# Designing a Two-Helix Minibinder for a Phage Tail Protein

The target is a phage tail protein from Pseudomonadota, and the site poses a mixed chemical problem. Its strands present a greasy surface (Ala37, Ile66, Val67, Leu70, Leu104, Met109), interrupted by Tyr44 and the positive Lys38. The loops around it add Met1, Tyr4, Val36, Pro68, Leu106 and Val107, but also the charged Arg3 and Asp69. A binder must cover the oily patches without stranding polar groups.

The starting minibinder meets this surface with two helices. Helix 1 lays Arg5, Leu9, Ile12 and Thr16 along one side; helix 2 supplies Tyr42, Met46, Leu50, Ala53 and Val57. Structures and binding effects alike are computed in silico, not measured.

Each trial is compared with the parent, the best design so far.

Target sequence: MTRYHNIDLLLDNGFKQFKNTTVFSSGHVSLISPSVAKNNTGSYWFDVRKVNLNRLGEAPFILVRIVPDLFIFEPLASIDTLLAEEYMDNRPHSGDVWGIKMELDLVSMQAIVFNVKASNYELKLNIQSLVDIQAKLVTLG

Starting binder sequence: NKRKRLERLMKITAETIKELKKELKKSKSKKKKKKIRKEIKYLEDMYPELEKAKKKVIAMEAQ

Co-folded model of the target and the binder:
């Protein structure tokens, strides 16, 4: 079995995927789980699609996998300031999105995240282990 | 224990890359192969970042 898919982790914890999207839910809990990419300049990034926000319930979460046992797992409200409409971009295939970049500190287990359109406004989020998020997902699921 | 965590992450990442390379060879789907290649590339790019972080932790322990 591979351990590289956020989908498998979520399905194993009782979440169901909404169609082919990054939206997942279990009971009253919902979240988005965008994929991380590395650009040509060495920055890590992920997209948040506006259409997916309409598919979430109350107080949703975001789950981002960095490597097989490291994640960002936060209430989505924690990054609300990065999702202002003025920072939104429109892309031919993706529609309205927010581009979020990450600078990773794997020593301190922290990520600095910011919107590409508002690079002077940064948030600091904790990087969490698989054990940490499994405990949280069991409680939520 | 930061050093032990990073060593564990490096081991798991290397094992995952090996597993993905095996899965790539067995897969008959072009779409699945493309997805697997992207994941391998991402993890191969991340492995030096883990190694750099481990070297930093070792240096900090020497203080």
């Amino acid at each position: 079995m591979t351990r590289y898919h956020n989908i498998d982790l979520l399905l194993d914890n009782g979440f169901k995927q909404f169609k082919n999207t990054t939206v997942f839910s279990s009971g009253h809990v919902s979240l988005i789980s965008p994929s991380v990419a590395k650009n040509n300049t060495g920055s890590y990034w992920f997209d948040v699609r506006k259409v997916n926000l309409n598919r979430l319930g109350e107080a949703p979460f975001i789950l981002v996998r960095i490597v097989p046992d490291l994640f960002i797992f936060e209430p989505l409200a924690s990054i609300d300031t990065l999702l202002a409409e003025e920072y939104m971009d429109n892309r031919p295939h993706s529609g309205d999105v927010w581009g979020i970049k990450m600078e990773l500190d794997l020593v301190s287990m922290q990520a600095i995240v910011f919107n590409v359109k508002a690079s002077n406004y940064e948030l600091k989020l904790n990087i969490q282990s698989l054990v940490d998020i499994q405990a949280k997902l069991v409680t939520l699921g | 224990n930061k050093r032990k965590r990073l060593e564990r992450l490096m081991k798991i990442t290397a094992e995952t890359i090996k597993e993905l390379k095996k899965e790539l060879k067995k897969s008959k789907s072009k779409k699945k192969k493309k997805k697997i290649r992207k994941e391998i590339k991402y993890l191969e790019d991340m492995y030096p970042e883990l190694e750099k972080a481990k070297k930093k932790v070792i240096a900090m322990e020497a203080q």

## 1. Glutamate 39 to tryptophan, valine 57 to asparagine

Both mutations are on helix 2. In the parent, Glu39 forms a salt bridge with target Arg65, and Val57 packs against target Val107.

For the binder carrying both, the predicted association with the target is strongly disfavored relative to the parent, which stays unchanged. Trp39 moves onto target Val67 and Pro68, while Asn57 only grazes Val107. The whole pose shifts, and Arg5, Leu9 and Ile12 lose contacts with Met109, Asp69 and Pro68. Polar Asn57 is probably a poor partner for Val107, but the pair leaves the two effects unseparated.

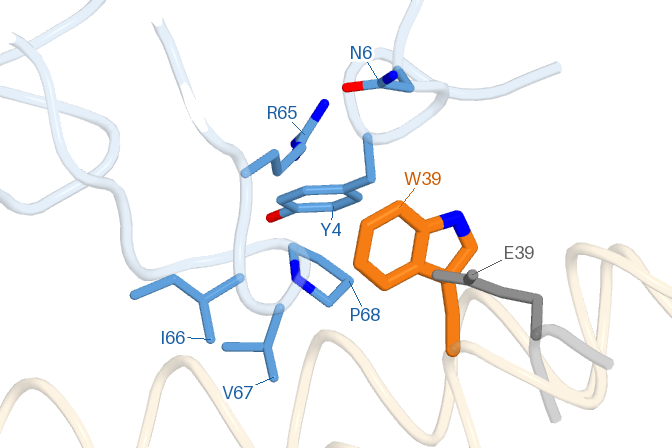
Close-up of glutamate 39 to tryptophan, with the old side chain gray, the new one orange and target residues Tyr4, Asn6, Arg65, Ile66, Val67 and Pro68 blue. Throughout, dashed lines are the polar contacts of just the one model drawn; the discussion ignores those that don't recur across predictions.

## 2. Lysine 35 to asparagine, valine 57 to leucine

Lys35, early in helix 2, has no steady target contact. Val57 packs against target Val107.

Entry lysine 35 to asparagine with valine 57 to leucine — predicted effect: strongly unfavorable for binding. The parent is kept. Leu57 still reaches Val107, and Asn35 touches nothing steadily. The only recorded loss is Asp45's contact with target Lys38, which hardly explains so large a drop.

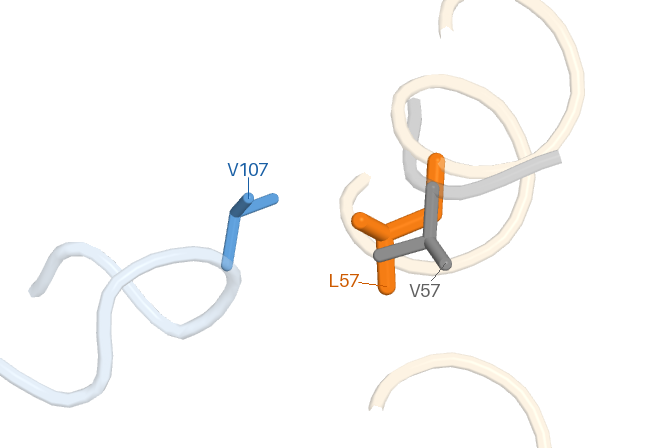
Close-up of valine 57 to leucine, with target residue Val107.

## 3. Glutamate 19 to tyrosine, glutamate 23 to tyrosine

These neighbors lie one turn apart on helix 1. Glu19 has only a marginal contact with target Met1; Glu23 hydrogen-bonds to target Tyr4.

Taken as a pair, the mutations appear to disfavor binding in the prediction, and the parent stands. Tyr19 gains contact with target Met1 and Arg3, but Tyr23 finds no steady partner. Elsewhere, Glu49 gains a salt bridge with Lys38, while Met46 loses Leu104 and Asp45 loses Lys38. The missing hydrogen bond to Tyr4 may outweigh what Tyr19 gains.

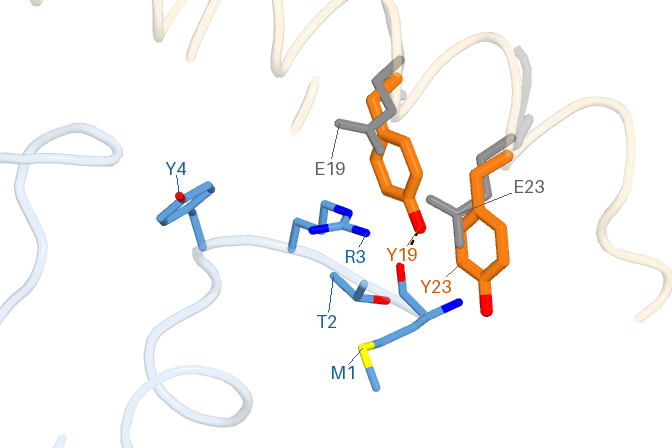
Close-up of glutamate 19 to tyrosine and glutamate 23 to tyrosine, with target residues Met1, Thr2, Arg3 and Tyr4.

## 4. Leucine 20 to alanine, alanine 53 to isoleucine

Leu20 on helix 1 makes no steady target contact. Ala53 on helix 2 sits against target Leu106.

Flag on leucine 20 to alanine with alanine 53 to isoleucine: a large predicted affinity loss. The parent carries on unaltered. Ile53 keeps Leu106, but Leu50 loses it, Met46 loses Leu104 and Asp45 loses Lys38. New contacts from Lys2 and Arg5 to Val107, and from Ile12 to Asp69, do not compensate. Ile53's extra bulk may crowd its neighbors, though Ala20 could equally contribute.

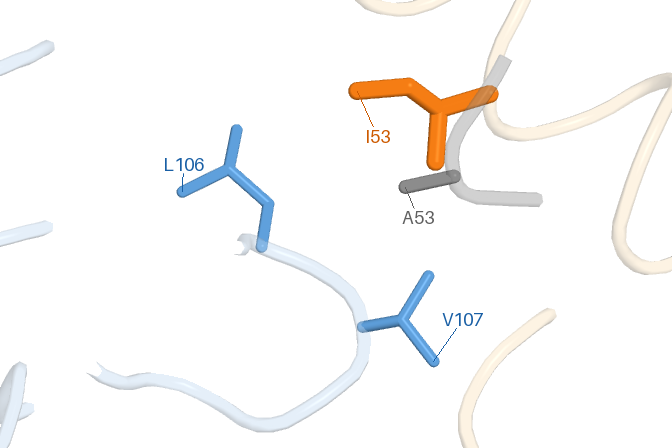
Close-up of alanine 53 to isoleucine, with target residues Leu106 and Val107.

## 5. Threonine 16 to tyrosine, lysine 35 to glutamate

Thr16, midway along helix 1, packs on target Pro68. Lys35 on helix 2 has no steady contact.

For the binder carrying both, the predicted association with the target is favored over the parent, so both mutations are carried forward. Tyr16 covers Thr2 as well as Pro68, and neighboring Thr13 also reaches Pro68. Asp45's contact with Lys38 weakens. The larger aromatic ring plausibly suits the proline, although Glu35, still without steady contact, cannot be excluded as a contributor.

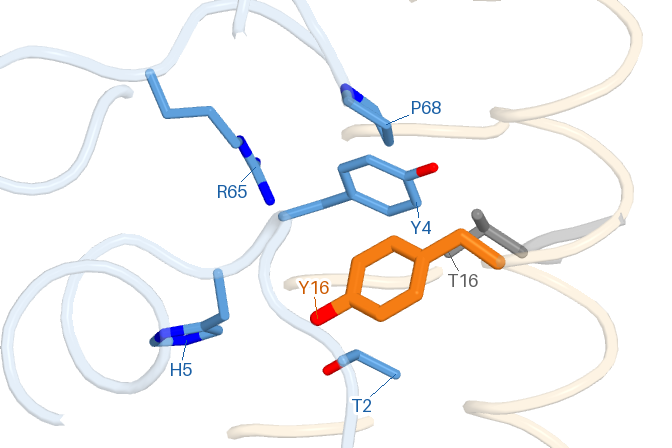
Close-up of threonine 16 to tyrosine, with target residues Thr2, Tyr4, His5, Arg65 and Pro68.

## 6. Aspartate 45 to glycine, valine 57 to phenylalanine

On helix 2, Asp45 lies at the margin of target Lys38 and Tyr44. Val57 packs on target Val107.

Entry aspartate 45 to glycine with valine 57 to phenylalanine — predicted effect: unfavorable for binding. Neither is kept. Gly45 makes a backbone hydrogen bond to Lys38, Phe57 retains Val107, and Glu49 gains contact with Tyr44. Removing a negative charge near Lys38 may hurt, but Phe57 could also be responsible.

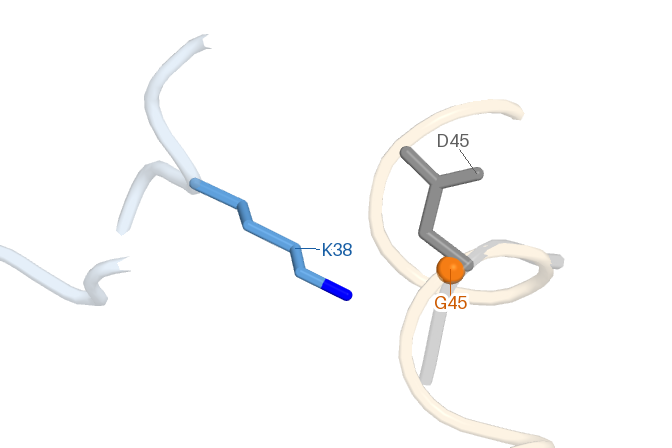
Close-up of aspartate 45 to glycine, with target residue Lys38.

## 7. Glutamate 39 to glutamine, valine 57 to methionine

Glu39 again pairs with target Arg65 through a salt bridge, and Val57 again covers target Val107.

Taken together, these mutations appear to disfavor binding strongly in the prediction, and the parent remains. The model does not place either new side chain dependably at the interface. Without trustworthy contacts, the cause of the loss stays open.

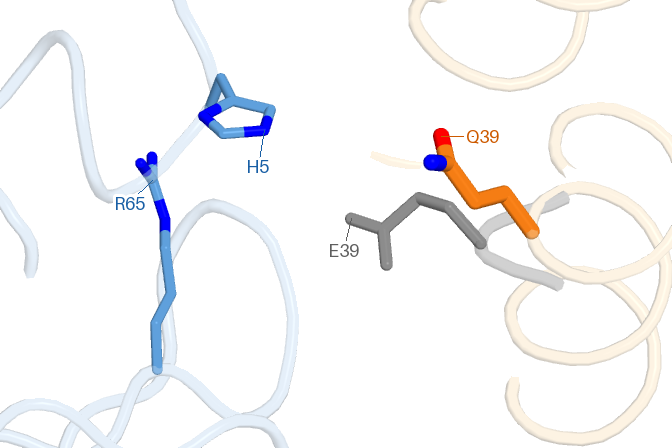
Close-up of glutamate 39 to glutamine, with target residues His5 and Arg65.

## 8. Glutamate 39 to asparagine, leucine 50 to tyrosine

Glu39 holds its salt bridge with target Arg65; Leu50, farther along helix 2, packs on target Leu106.

Flag on glutamate 39 to asparagine with leucine 50 to tyrosine: a predicted no-op for affinity. The parent is retained. Asn39 turns to Met1, and Tyr50 keeps Leu106. Arg5 gains a hydrogen bond to the backbone of Leu106, Tyr42 gains Lys38, and Ile12 trades Tyr4 and Pro68 for Asp69, while Thr13 leaves Pro68. These gains and losses, including the lost salt bridge, may roughly cancel.

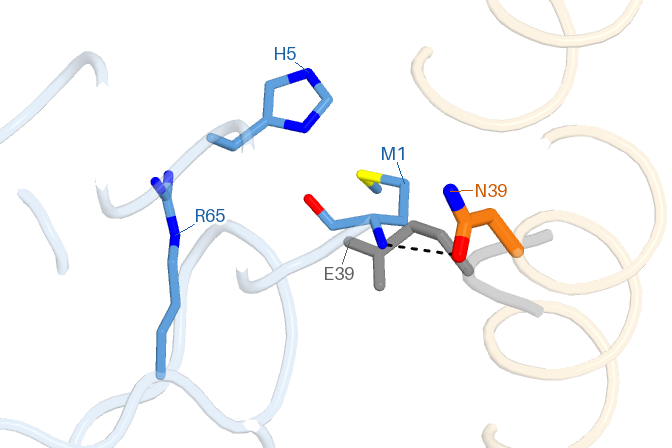
Close-up of glutamate 39 to asparagine, with target residues Met1, His5 and Arg65.

## 9. Tyrosine 42 to tryptophan, methionine 46 to phenylalanine

These residues sit one turn apart in the middle of helix 2. Tyr42 packs on target Val36, Ala37, Tyr44 and Ile66 and hydrogen-bonds to the backbone of Ile66. Met46 covers target Tyr44, Val67 and Leu104.

For the binder carrying both, the predicted association with the target is favored over the parent, and both are carried forward. Trp42 keeps the hydrogen bond and adds Lys38, though it no longer packs on Ile66. Phe46 spreads across Tyr44, Ile66, Val67, Leu70, Leu104 and Leu106. Glu49 also gains a salt bridge with Lys38. A broad, nonpolar ring at 46 plausibly suits this greasy patch, but the pair is not separated here.

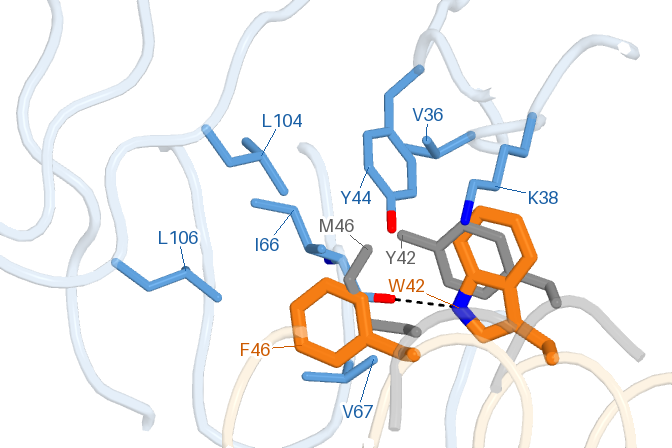
Close-up of tyrosine 42 to tryptophan and methionine 46 to phenylalanine, with target residues Val36, Lys38, Tyr44, Ile66, Val67, Leu104 and Leu106.

## 10. Glutamate 39 to aspartate

This single mutation shortens an acidic side chain on helix 2. Glu39 forms a salt bridge with target Arg65.

Entry glutamate 39 to aspartate — predicted effect: favorable for binding. Aspartate joins the parent. Asp39 contacts Met1 instead of Arg65, Arg5 gains a hydrogen bond to the backbone of Val107, and Leu50 packs on Leu106. Phe46 gives up Tyr44, Ile66 and Leu104, so the contacts give only a partial account of the gain.

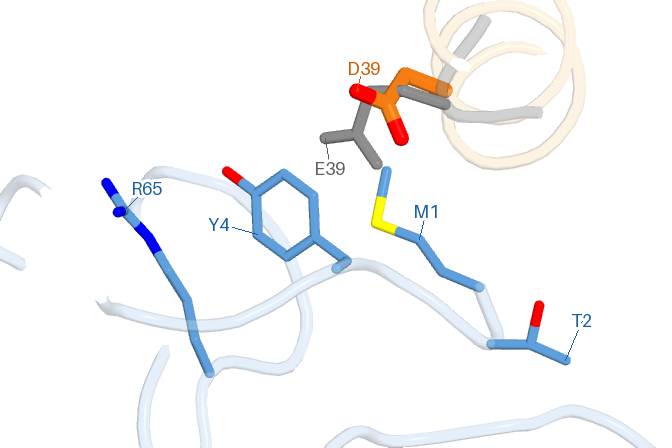
Close-up of glutamate 39 to aspartate, with target residues Met1, Thr2, Tyr4 and Arg65.

## 11. Glutamate 49 to glutamine, lysine 54 to arginine

Glu49 on helix 2 forms a salt bridge with target Lys38, and both hydrogen-bonds to and packs on Tyr44. Lys54 has no steady target contact.

Taken as a pair, the mutations appear to be binding-neutral in the prediction, and the parent is unchanged. Gln49 retains only the hydrogen bond to Tyr44; Arg54 remains without steady contact. Asp45 now forms a salt bridge with Lys38, which may make up for the lost charge at 49.

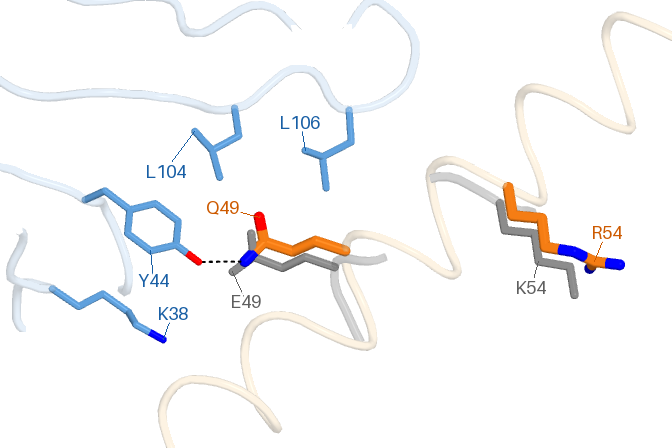
Close-up of glutamate 49 to glutamine and lysine 54 to arginine, with target residues Lys38, Tyr44, Leu104 and Leu106.

## 12. Lysine 32 to asparagine

Lys32 lies near the beginning of helix 2 and has no steady target contact.

Flag on lysine 32 to asparagine: a predicted no-op for affinity. The parent keeps its lysine. Asn32 also lacks a steady contact, consistent with a position that contributes little directly.

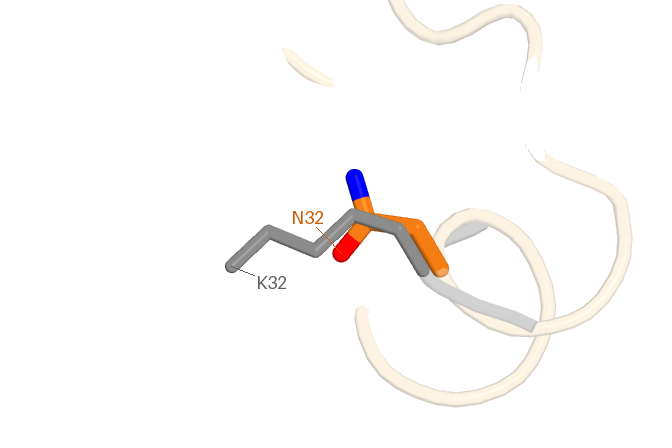
Close-up of lysine 32 to asparagine, with no target residue close enough to be drawn.

## 13. Lysine 11 to arginine, lysine 56 to isoleucine

Lys11 on helix 1 is without steady target contact. Lys56, late in helix 2, packs on target Val107.

For the binder carrying both, the predicted association with the target is on par with the parent, which is retained. Ile56 still packs on Val107 and Arg11 touches nothing steadily, while Arg5 loses its hydrogen bond to the backbone of Val107. Lysine's long carbon chain may already serve Val107 about as well as isoleucine.

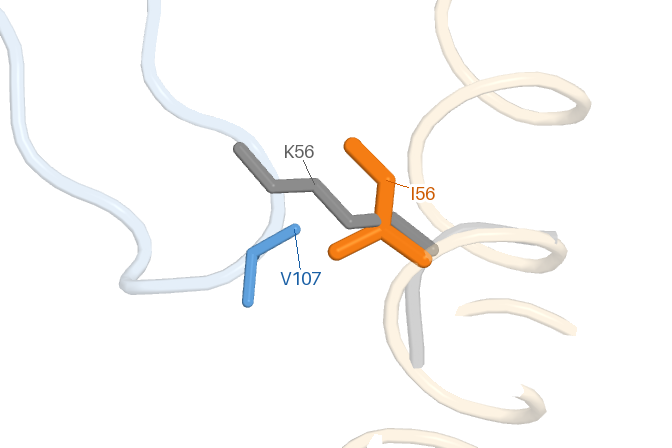
Close-up of lysine 56 to isoleucine, with target residue Val107.

## 14. Lysine 32 to asparagine, methionine 60 to glutamate

Lys32 has no steady target contact, and Met60, near the end of helix 2, only skims target Val107.

Entry lysine 32 to asparagine with methionine 60 to glutamate — predicted effect: neutral for binding. Neither is adopted. Asn32 remains uninvolved and Glu60 is as peripheral as Met60, so a change of polarity there probably matters little.

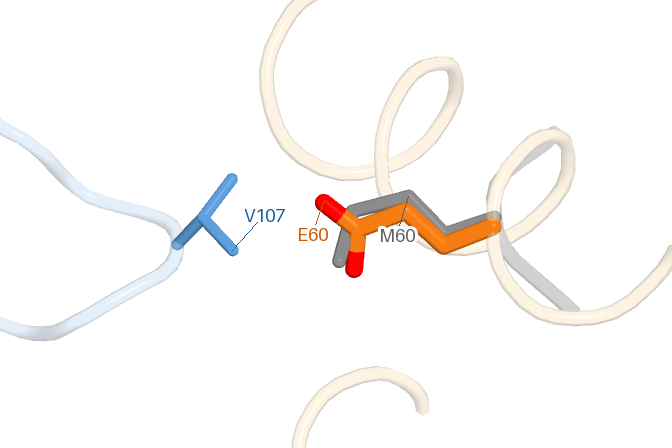
Close-up of methionine 60 to glutamate, with target residue Val107.

## 15. Lysine 55 to alanine

Lys55 is on helix 2 but makes no steady target contact.

Taken on its own, lysine 55 to alanine appears to be binding-neutral in the prediction, and the parent is kept. Ala55 makes no steady contact either, so losing the long, charged side chain plausibly costs the interface little.

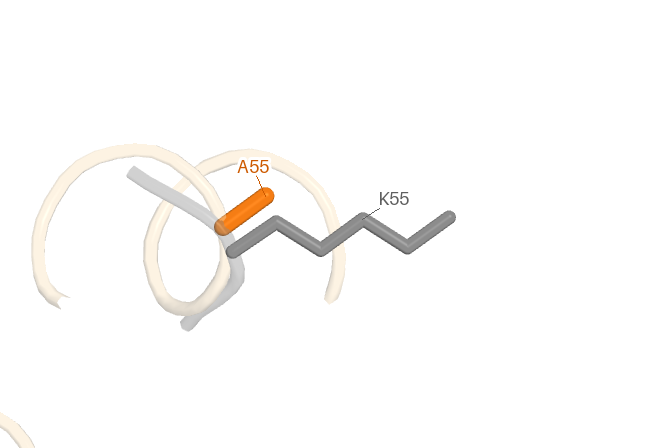
Close-up of lysine 55 to alanine, with no target residue close enough to be drawn.

## 16. Tryptophan 42 to tyrosine, glutamate 49 to leucine

Trp42 packs on target Met1, Val36, Ala37, Lys38 and Tyr44 and hydrogen-bonds to the backbone of Ile66. Glu49 pairs with Lys38 and engages Tyr44.

Flag on tryptophan 42 to tyrosine with glutamate 49 to leucine: a predicted no-op for affinity. The parent retains Trp42 and Glu49. Tyr42 loses only Val36 and keeps the hydrogen bond. Leu49 keeps packing on Tyr44 but loses its polar links, while Asp45 gains Lys38 and Phe46 loses Leu70. Both aromatics probably suit position 42.

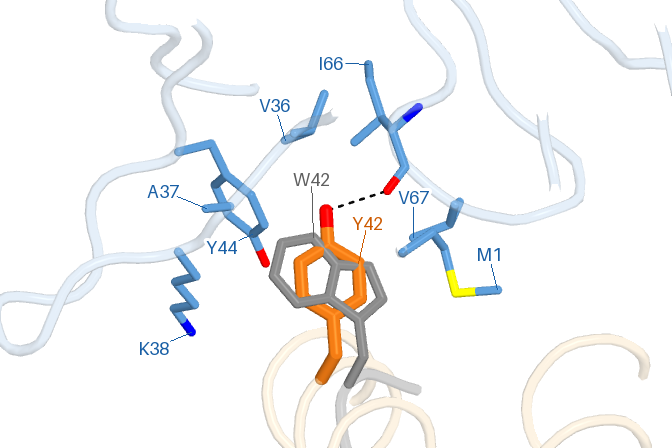
Close-up of tryptophan 42 to tyrosine, with target residues Met1, Val36, Ala37, Lys38, Tyr44, Ile66 and Val67.

## 17. Aspartate 39 to asparagine, phenylalanine 46 to tyrosine

Asp39 contacts target Met1. Phe46 packs on target Val67, Leu70 and Leu106.

For the binder carrying both, the predicted association with the target is disfavored relative to the parent, which is kept. Asn39 has no steady contact, Tyr46 loses Leu106, and Leu43 loses Val67. Tyrosine's added hydroxyl may fit poorly in this nonpolar patch, though Asn39 may share the blame.

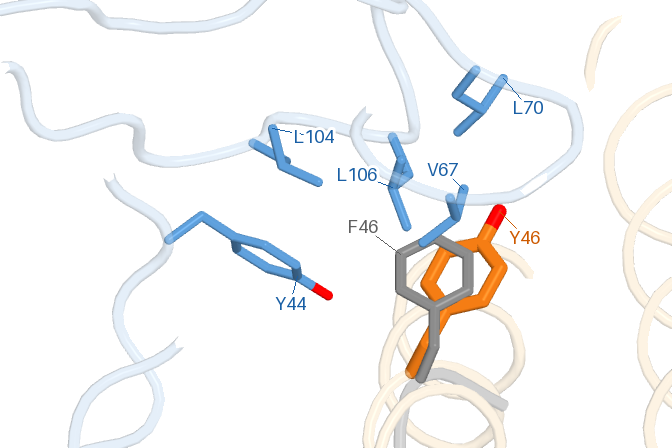
Close-up of phenylalanine 46 to tyrosine, with target residues Tyr44, Val67, Leu70, Leu104 and Leu106.

## 18. Alanine 53 to lysine

Ala53 on helix 2 packs its small side chain on target Leu106.

Entry alanine 53 to lysine — predicted effect: strongly unfavorable for binding. Alanine stays in the parent. The model gives no dependable placement for Lys53, so its contacts cannot be read. A long, charged side chain is nonetheless a plausible mismatch for Leu106.

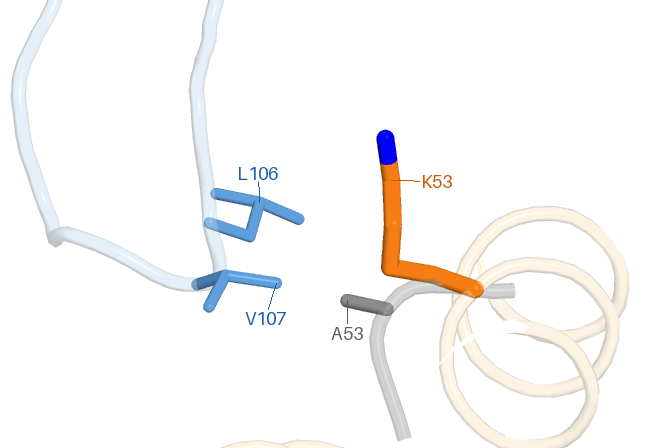
Close-up of alanine 53 to lysine, with target residues Leu106 and Val107.

## 19. Glutamate 35 to glutamine, leucine 43 to phenylalanine

Glu35 lies at the edge of target Arg3. Leu43, beside Trp42 on helix 2, packs on target Val67.

Taken together, these mutations appear to disfavor binding strongly in the prediction, and neither is accepted. Gln35 makes only marginal contact with Met1. Phe43 keeps Val67 and adds Pro68, so the listed contacts do not explain the loss.

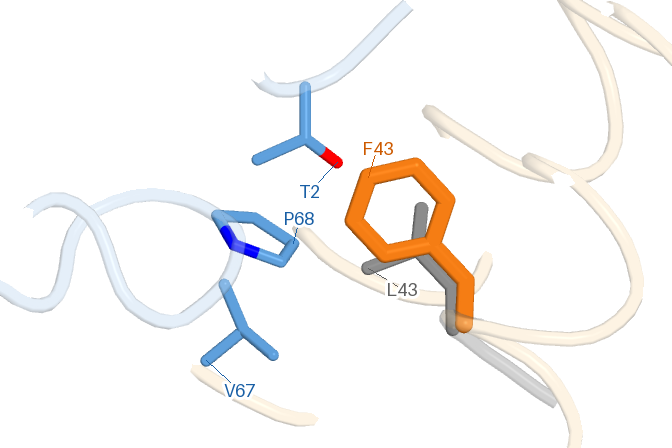
Close-up of leucine 43 to phenylalanine, with target residues Thr2, Val67 and Pro68.

## The best design and what the target wants

The overall best is the design from trial 10, carrying Tyr16, Glu35, Asp39, Trp42 and Phe46. It is predicted to bind far better than the starting design, with a confidently modelled interface.

Best binder sequence: NKRKRLERLMKITAEYIKELKKELKKSKSKKKKKEIRKDIKWLEDFYPELEKAKKKVIAMEAQ

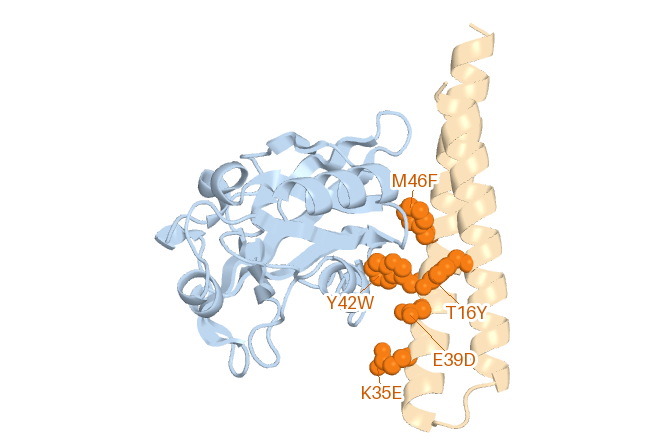
The whole final complex, with the target pale blue, the binder pale orange and the side chains that differ from the start shown as orange spheres.

The predictions favor a nonpolar center on helix 2. Position 46 calls for a broad, oily side chain: phenylalanine arrives in a favorable pair, and tyrosine appears in an unfavorable one. Position 42 wants an aromatic that can hydrogen-bond to the backbone of target Ile66; tryptophan and tyrosine both do so, and neither is shown to be superior. Leu43 is best left alone, given the large loss in the pair that enlarges it.

Toward the end of helix 2, position 53 should stay small beside Leu106, since lysine alone is strongly unfavorable and isoleucine appears in a losing pair. Val57 is also best kept: asparagine, leucine, phenylalanine and methionine all occur in losing pairs, though none was tested alone. Lys56 tolerates isoleucine in a neutral pair.

On helix 1, tyrosine at 16 is a sensible cover for Pro68, with its credit shared with Glu35. Glu23 is worth keeping until it is tested separately from Glu19.

At position 39, aspartate has the clearest support because it was tried alone; the salt bridge to Arg65 does not appear essential. Near Lys38, an acid at 45 or 49 is reasonable, but position 49 tolerates neutral replacements in neutral pairs. Positions 32 and 55 offer little direct leverage. Above all, the predictions advise against adding bulk or charge where a small side chain already fits, and against assuming that more contacts mean tighter binding.